User: What chemical problem does this site on the DUF3846 domain-containing protein from Streptomyces pose for an antibody?

Model: It mixes acidic residues, basic residues and greasy patches, spread over strands, loops and a little helix. A binder has to cover nonpolar surface without burying charges that lack a partner. All the structures and effects discussed here are computed, with each interface scored from a prediction and nothing measured.

User: Here are the sequences, numbered sequentially along each chain.

Target: MRIMTVTPTDVVYEVHSADATSLTTLQAECGGPVEAISLTADRVMWVHEDGKSLGQPFNRRATAALKAAGRAFPGDWIAGTAVITGRKGPETTSLTDEQLARTYQDLAIR

Starting antibody: VH: QVQLTESGPGLVAPSQSLSITCTVSGFSLTEYGVHWVRQPPGKGLEWLVVIGSNGYKIYNSALKSRLSISKDNSKSQVFLKMNSLQTDDTAMYYCARDRWMYYWGQGTTLTVSS VL: DIELTQSPATLSVTPGDSVSLSCRASQSIDDDLHWYQQKSHESPRLLIKYATTLKSGIPSRFSGSGSGTDFTLSINSVETEDFGMYFCQQNDNNQVTFGGGTKLEIK

What does VH tyrosine 32 to lysine do?

Model: The predicted effect is negative. VH Tyr32 lies against the target's Lys52 and Ser53 and hydrogen bonds to their backbone. With lysine, the complex cannot be modelled reliably. Losing the ring and adding positive charge near Lys52 may both hurt.

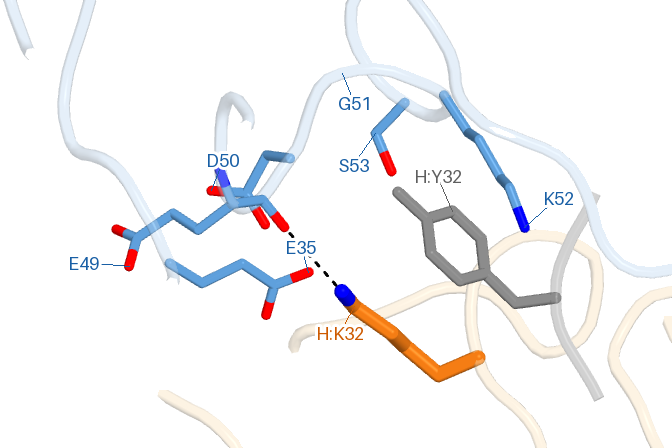
VH tyrosine 32 to lysine near target Lys52 and Ser53, with the old side chain gray, the new one orange and target residues blue. Throughout, dashed lines are the polar contacts of just the one model drawn; the text follows the consensus of the predictions, so the two can differ.

User: And VL tyrosine 50 to valine?

Model: It scores below the parent. In CDR-L2, Tyr50 covers the target strand at Ala36, Ile37 and Ser38, while its backbone hydrogen bonds to Arg87. The variant's placement is uncertain, and valine is probably too small to span that surface.

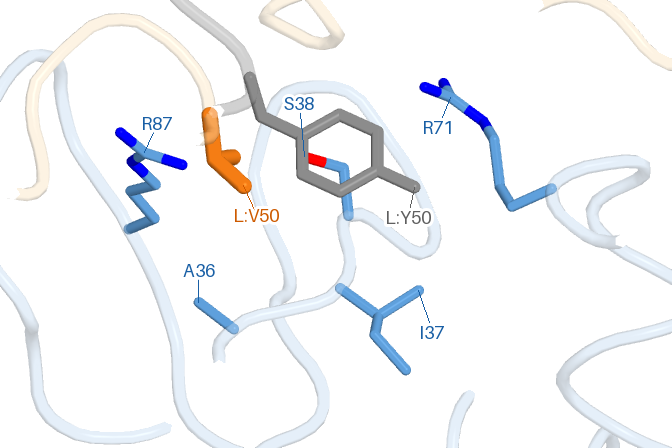
VL tyrosine 50 to valine beside target Ala36, Ile37, Ser38 and Arg87.

User: What about VL aspartate 31 to glutamate?

Model: Predicted affinity falls. This CDR-L1 aspartate hydrogen bonds to the target's Ser38 and forms salt bridges with Arg71 and Arg87. Glutamate keeps the charge but yields no dependable model, suggesting that its extra carbon misplaces the carboxylate.

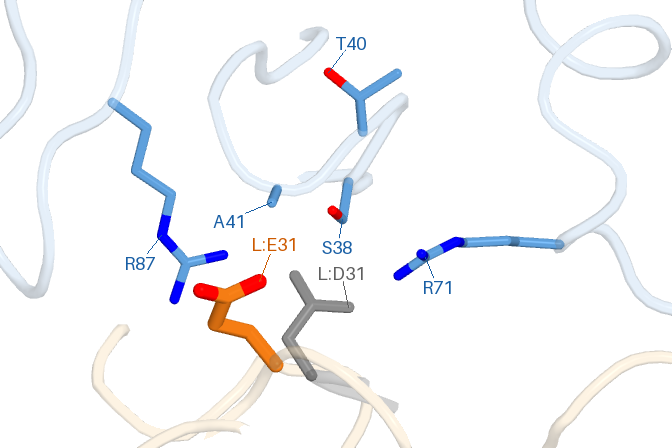
VL aspartate 31 to glutamate among target Ser38, Arg71 and Arg87.

User: How do VH arginine 97 to glutamate and tyrosine 102 to arginine fare together?

Model: They score level with the parent, which stays. In CDR-H3, position 97 loses its salt bridge to the target's Asp50. Arg102 replaces tyrosine's hydrogen bond and packing with a salt bridge to the target's Glu35, but VH Arg99 loses its own bridge there. With smaller shifts elsewhere, the exchanges appear to cancel.

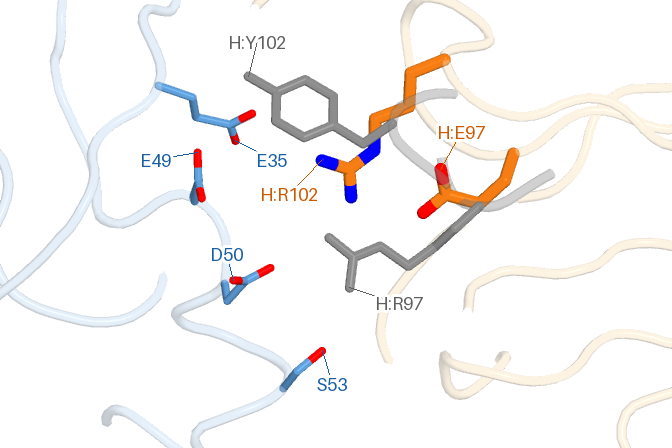
VH arginine 97 to glutamate and tyrosine 102 to arginine near target Glu35, Glu49 and Asp50.

User: What happens with VL threonine 53 to phenylalanine?

Model: That gives a predicted gain and becomes the parent. Threonine touches only the target's Trp46, whereas the ring also reaches Ala36, Val44 and Arg87. Covering this largely nonpolar patch apparently outweighs the contacts that VH Tyr32 and Arg97 lose.

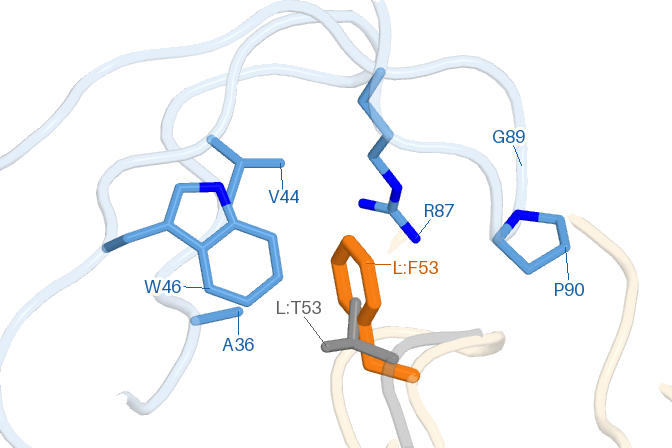
VL threonine 53 to phenylalanine by target Ala36, Val44, Trp46 and Arg87.

User: And VL tyrosine 50 to threonine?

Model: The result is a predicted loss. The backbone bond to the target's Arg87 survives, but packing against Ile37 and Ser38 disappears, and VL Thr52 loses its bond to Gly89. Recovered VH contacts do not compensate. As with valine, a small side chain seems unable to replace the ring.

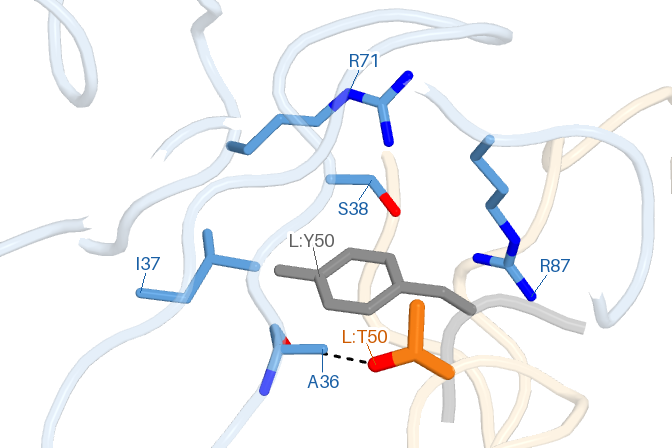
VL tyrosine 50 to threonine beside target Ile37, Ser38 and Arg87.

User: What of VL threonine 52 to lysine with phenylalanine 53 to isoleucine?

Model: Predicted affinity falls. Lys52 of VL still rests on the target's Gly89 and Pro90 but lacks threonine's hydrogen bonds to Arg87 and the Gly89 backbone. Isoleucine keeps the target's Ala36 and Arg87 but misses Val44 and Trp46. Either mutation could be responsible.

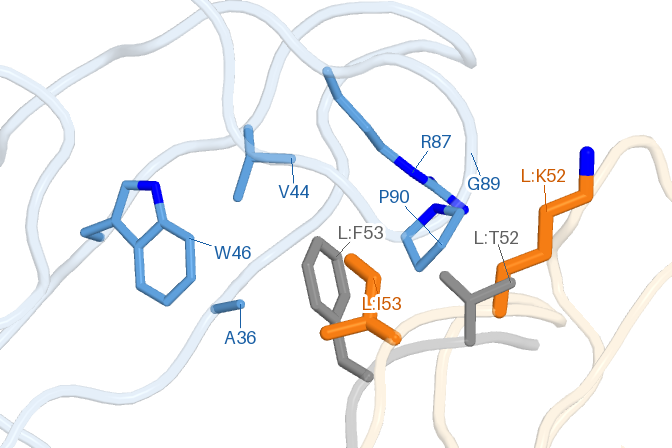
VL threonine 52 to lysine and phenylalanine 53 to isoleucine near target Val44, Trp46, Arg87 and Gly89.

User: How does VH arginine 97 to histidine do?

Model: It scores far below the parent, and its docking is unreliable. By now Arg97 only grazes the target's Ser53, so the contacts do not explain a drop this large.

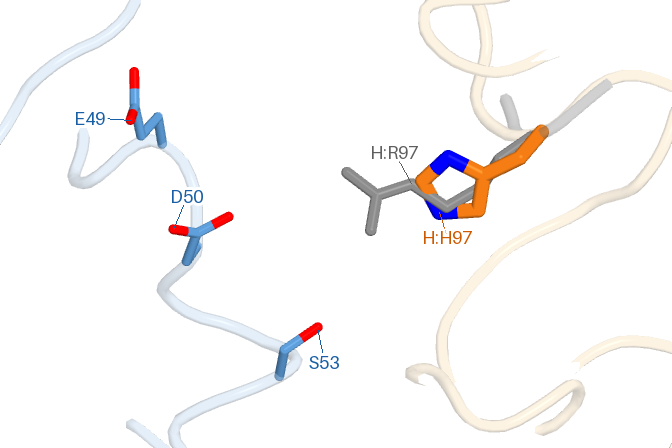
VH arginine 97 to histidine near target Glu49, Asp50 and Ser53.

User: What about VL lysine 49 to leucine?

Model: Predicted affinity holds steady, so the parent stays. This framework position trades a salt bridge with the target's Glu35 for packing against it, while VH Tyr32 and Arg97 regain polar contacts. The bridge looks dispensable, or is offset by those gains.

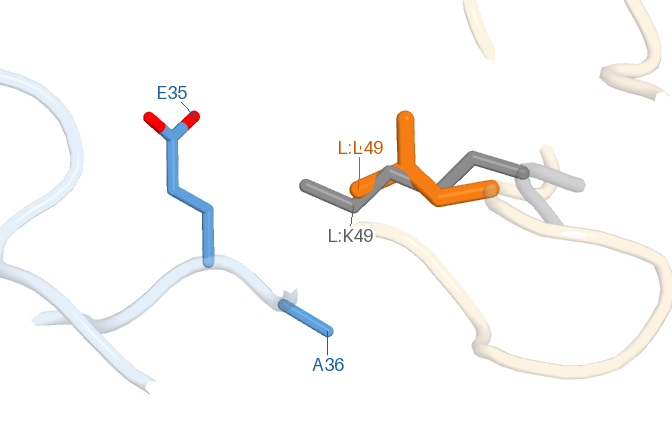
VL lysine 49 to leucine beside target Glu35 and Ala36.

User: And VH tyrosine 32 to leucine plus arginine 99 to lysine?

Model: The predicted effect is strongly negative. In the parent, Tyr32 leans on the target's Lys52, and Arg99 touches Ile37, pairs with Asp76 and hydrogen bonds to the Trp77 backbone. No trustworthy arrangement emerges for the variant. Lysine may not reproduce arginine's wider bonding reach, but the lost ring could matter as much.

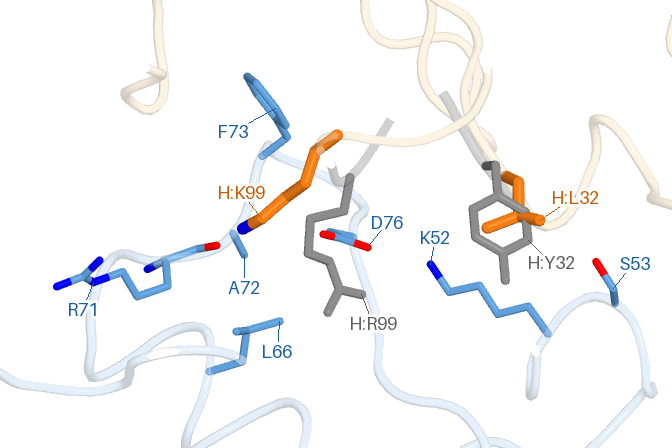
VH tyrosine 32 to leucine and arginine 99 to lysine near target Lys52, Ser53 and Asp76.

User: What does VL aspartate 31 to methionine do?

Model: It brings a large predicted loss and leaves the binding mode unresolved. Methionine has no charge to offer the target's Arg71 and Arg87, and is a poor hydrogen-bond partner for Ser38, which probably explains it.

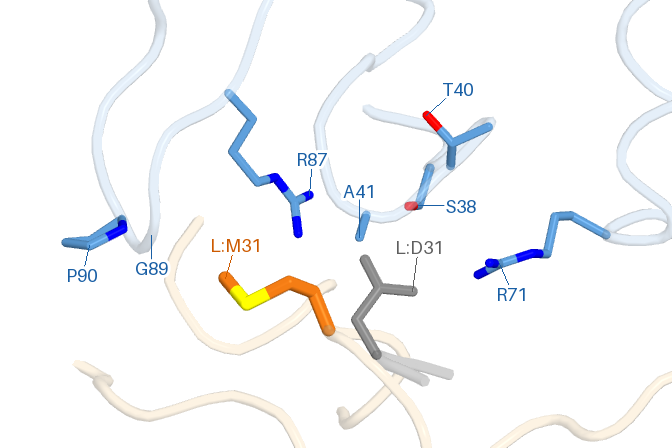
VL aspartate 31 to methionine among target Ser38, Arg71 and Arg87.

User: How about VH glycine 26 to alanine with arginine 97 to tyrosine?

Model: The predicted effect is neutral, and neither is kept. Both original residues just brush the target's Ser53, and neither replacement holds a contact, though VH Trp100 gains packing on Glu35. Position 97 evidently need not be arginine, which leaves the histidine result puzzling.

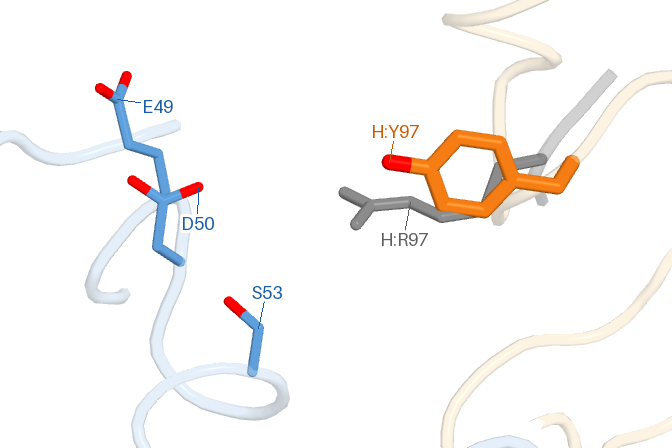
VH arginine 97 to tyrosine near target Glu49, Asp50 and Ser53.

User: And VH serine 53 to arginine?

Model: Predicted affinity falls sharply. This CDR-H2 serine hydrogen bonds to the backbone of the target's Gly75. The arginine variant cannot be placed with confidence, perhaps because so long a side chain has no room against that loop.

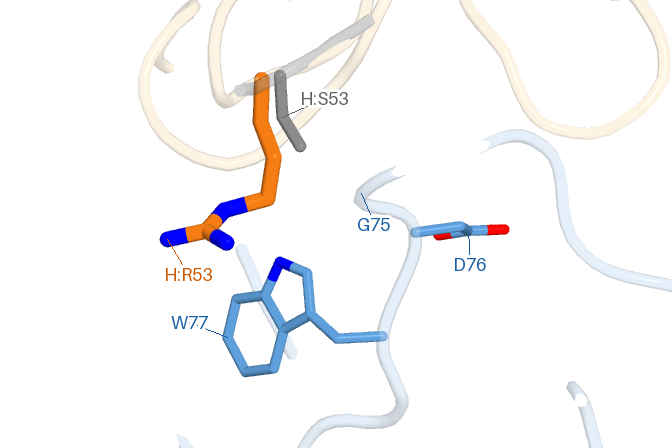
VH serine 53 to arginine beside target Gly75, Asp76 and Trp77.

User: What comes of VL leucine 54 to arginine with asparagine 94 to phenylalanine?

Model: The pair scores above the parent, and both carry forward. Position 54 makes no lasting contact before or after. In CDR-L3, Asn94 has none in the parent either, but Phe94 settles against the target's Ala72, Phe73 and Pro74. That nonpolar packing is a plausible source of the gain, although no variant separates the mutations.

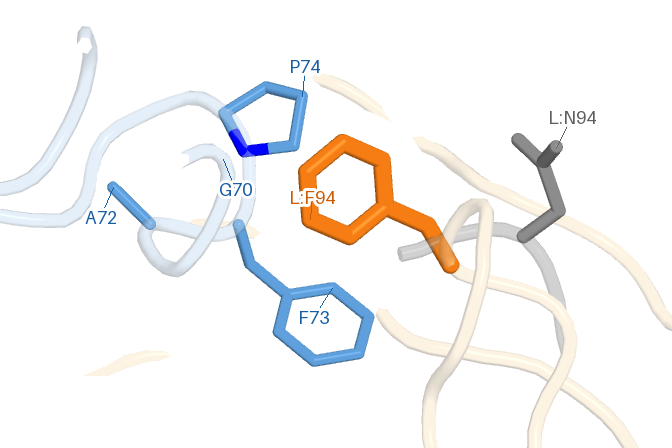
VL asparagine 94 to phenylalanine by target Ala72, Phe73 and Pro74.

User: And VL aspartate 32 to leucine?

Model: Predicted affinity rises sharply, making this the new parent. Both residues pack on the target's Arg71, and the aspartate forms no salt bridge with it. Leucine may suit arginine's hydrocarbon stem while avoiding the cost of burying a carboxylate. Nearby packing also shifts: VL Phe94 gains Arg71 and VH Tyr56 gains Phe73, while some other contacts with Phe73 and Pro74 lapse.

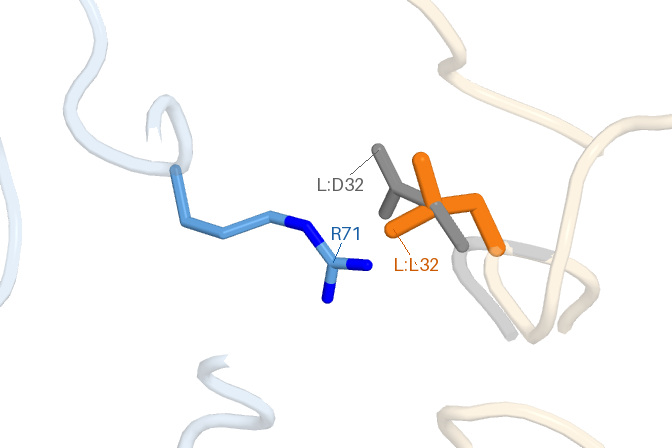
VL aspartate 32 to leucine beside target Arg71.

User: What about VH asparagine 54 to glycine with VL aspartate 31 to lysine?

Model: There is a large predicted loss, with no convincing model of the complex. Glycine removes the side chain resting on the target's Gly75, and lysine puts positive charge where aspartate pairs with Arg71 and Arg87. Repulsion is a likely cause, though the glycine may contribute.

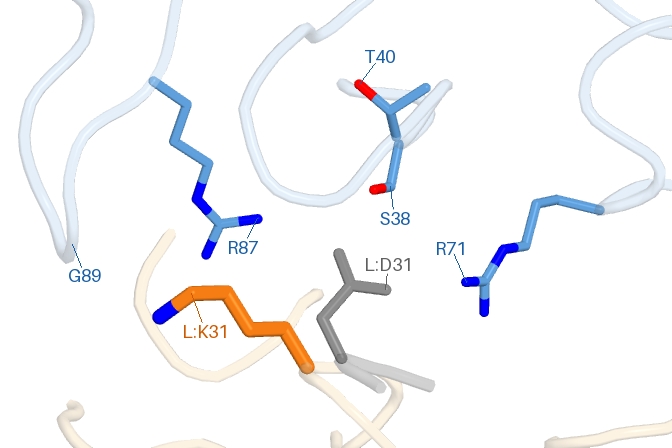
VL aspartate 31 to lysine among target Ser38, Arg71 and Arg87.

User: Which design comes out best overall?

Model: The one with VL aspartate 32 to leucine, threonine 53 to phenylalanine, leucine 54 to arginine and asparagine 94 to phenylalanine, and an unchanged VH. It scores far above the start, with a confidently predicted interface.

Final antibody: VH: QVQLTESGPGLVAPSQSLSITCTVSGFSLTEYGVHWVRQPPGKGLEWLVVIGSNGYKIYNSALKSRLSISKDNSKSQVFLKMNSLQTDDTAMYYCARDRWMYYWGQGTTLTVSS VL: DIELTQSPATLSVTPGDSVSLSCRASQSIDDLLHWYQQKSHESPRLLIKYATFRKSGIPSRFSGSGSGTDFTLSINSVETEDFGMYFCQQNDNFQVTFGGGTKLEIK

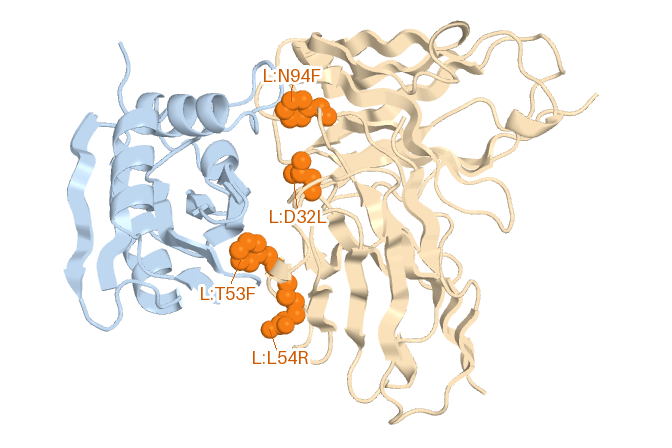
The final complex, with the target pale blue, the antibody pale orange and side chains that differ from the start as orange spheres.

User: So what does this target want from a binder?

Model: The predictions favor nonpolar packing around a precise polar anchor. The anchor is VL Asp31, a short acid meeting the target's Ser38, Arg71 and Arg87. Around it, they favor leucine at VL 32 against Arg71, tyrosine at VL 50 over Ile37 and Ser38, and phenylalanine at VL 53 on the Ala36 and Val44 patch. Phenylalanine at VL 94 probably helps along the Phe73 loop.

They also favor keeping VH Tyr32 against the target's Lys52 and the small VH Ser53 beside Gly75. VH Arg99 and VL Thr52 look worth retaining, though each changes only alongside another mutation.

They disfavor lengthening, neutralizing or reversing the charge of VL Asp31, shrinking VL Tyr50, and placing lysine at VH 32, arginine at VH 53 or histidine at VH 97.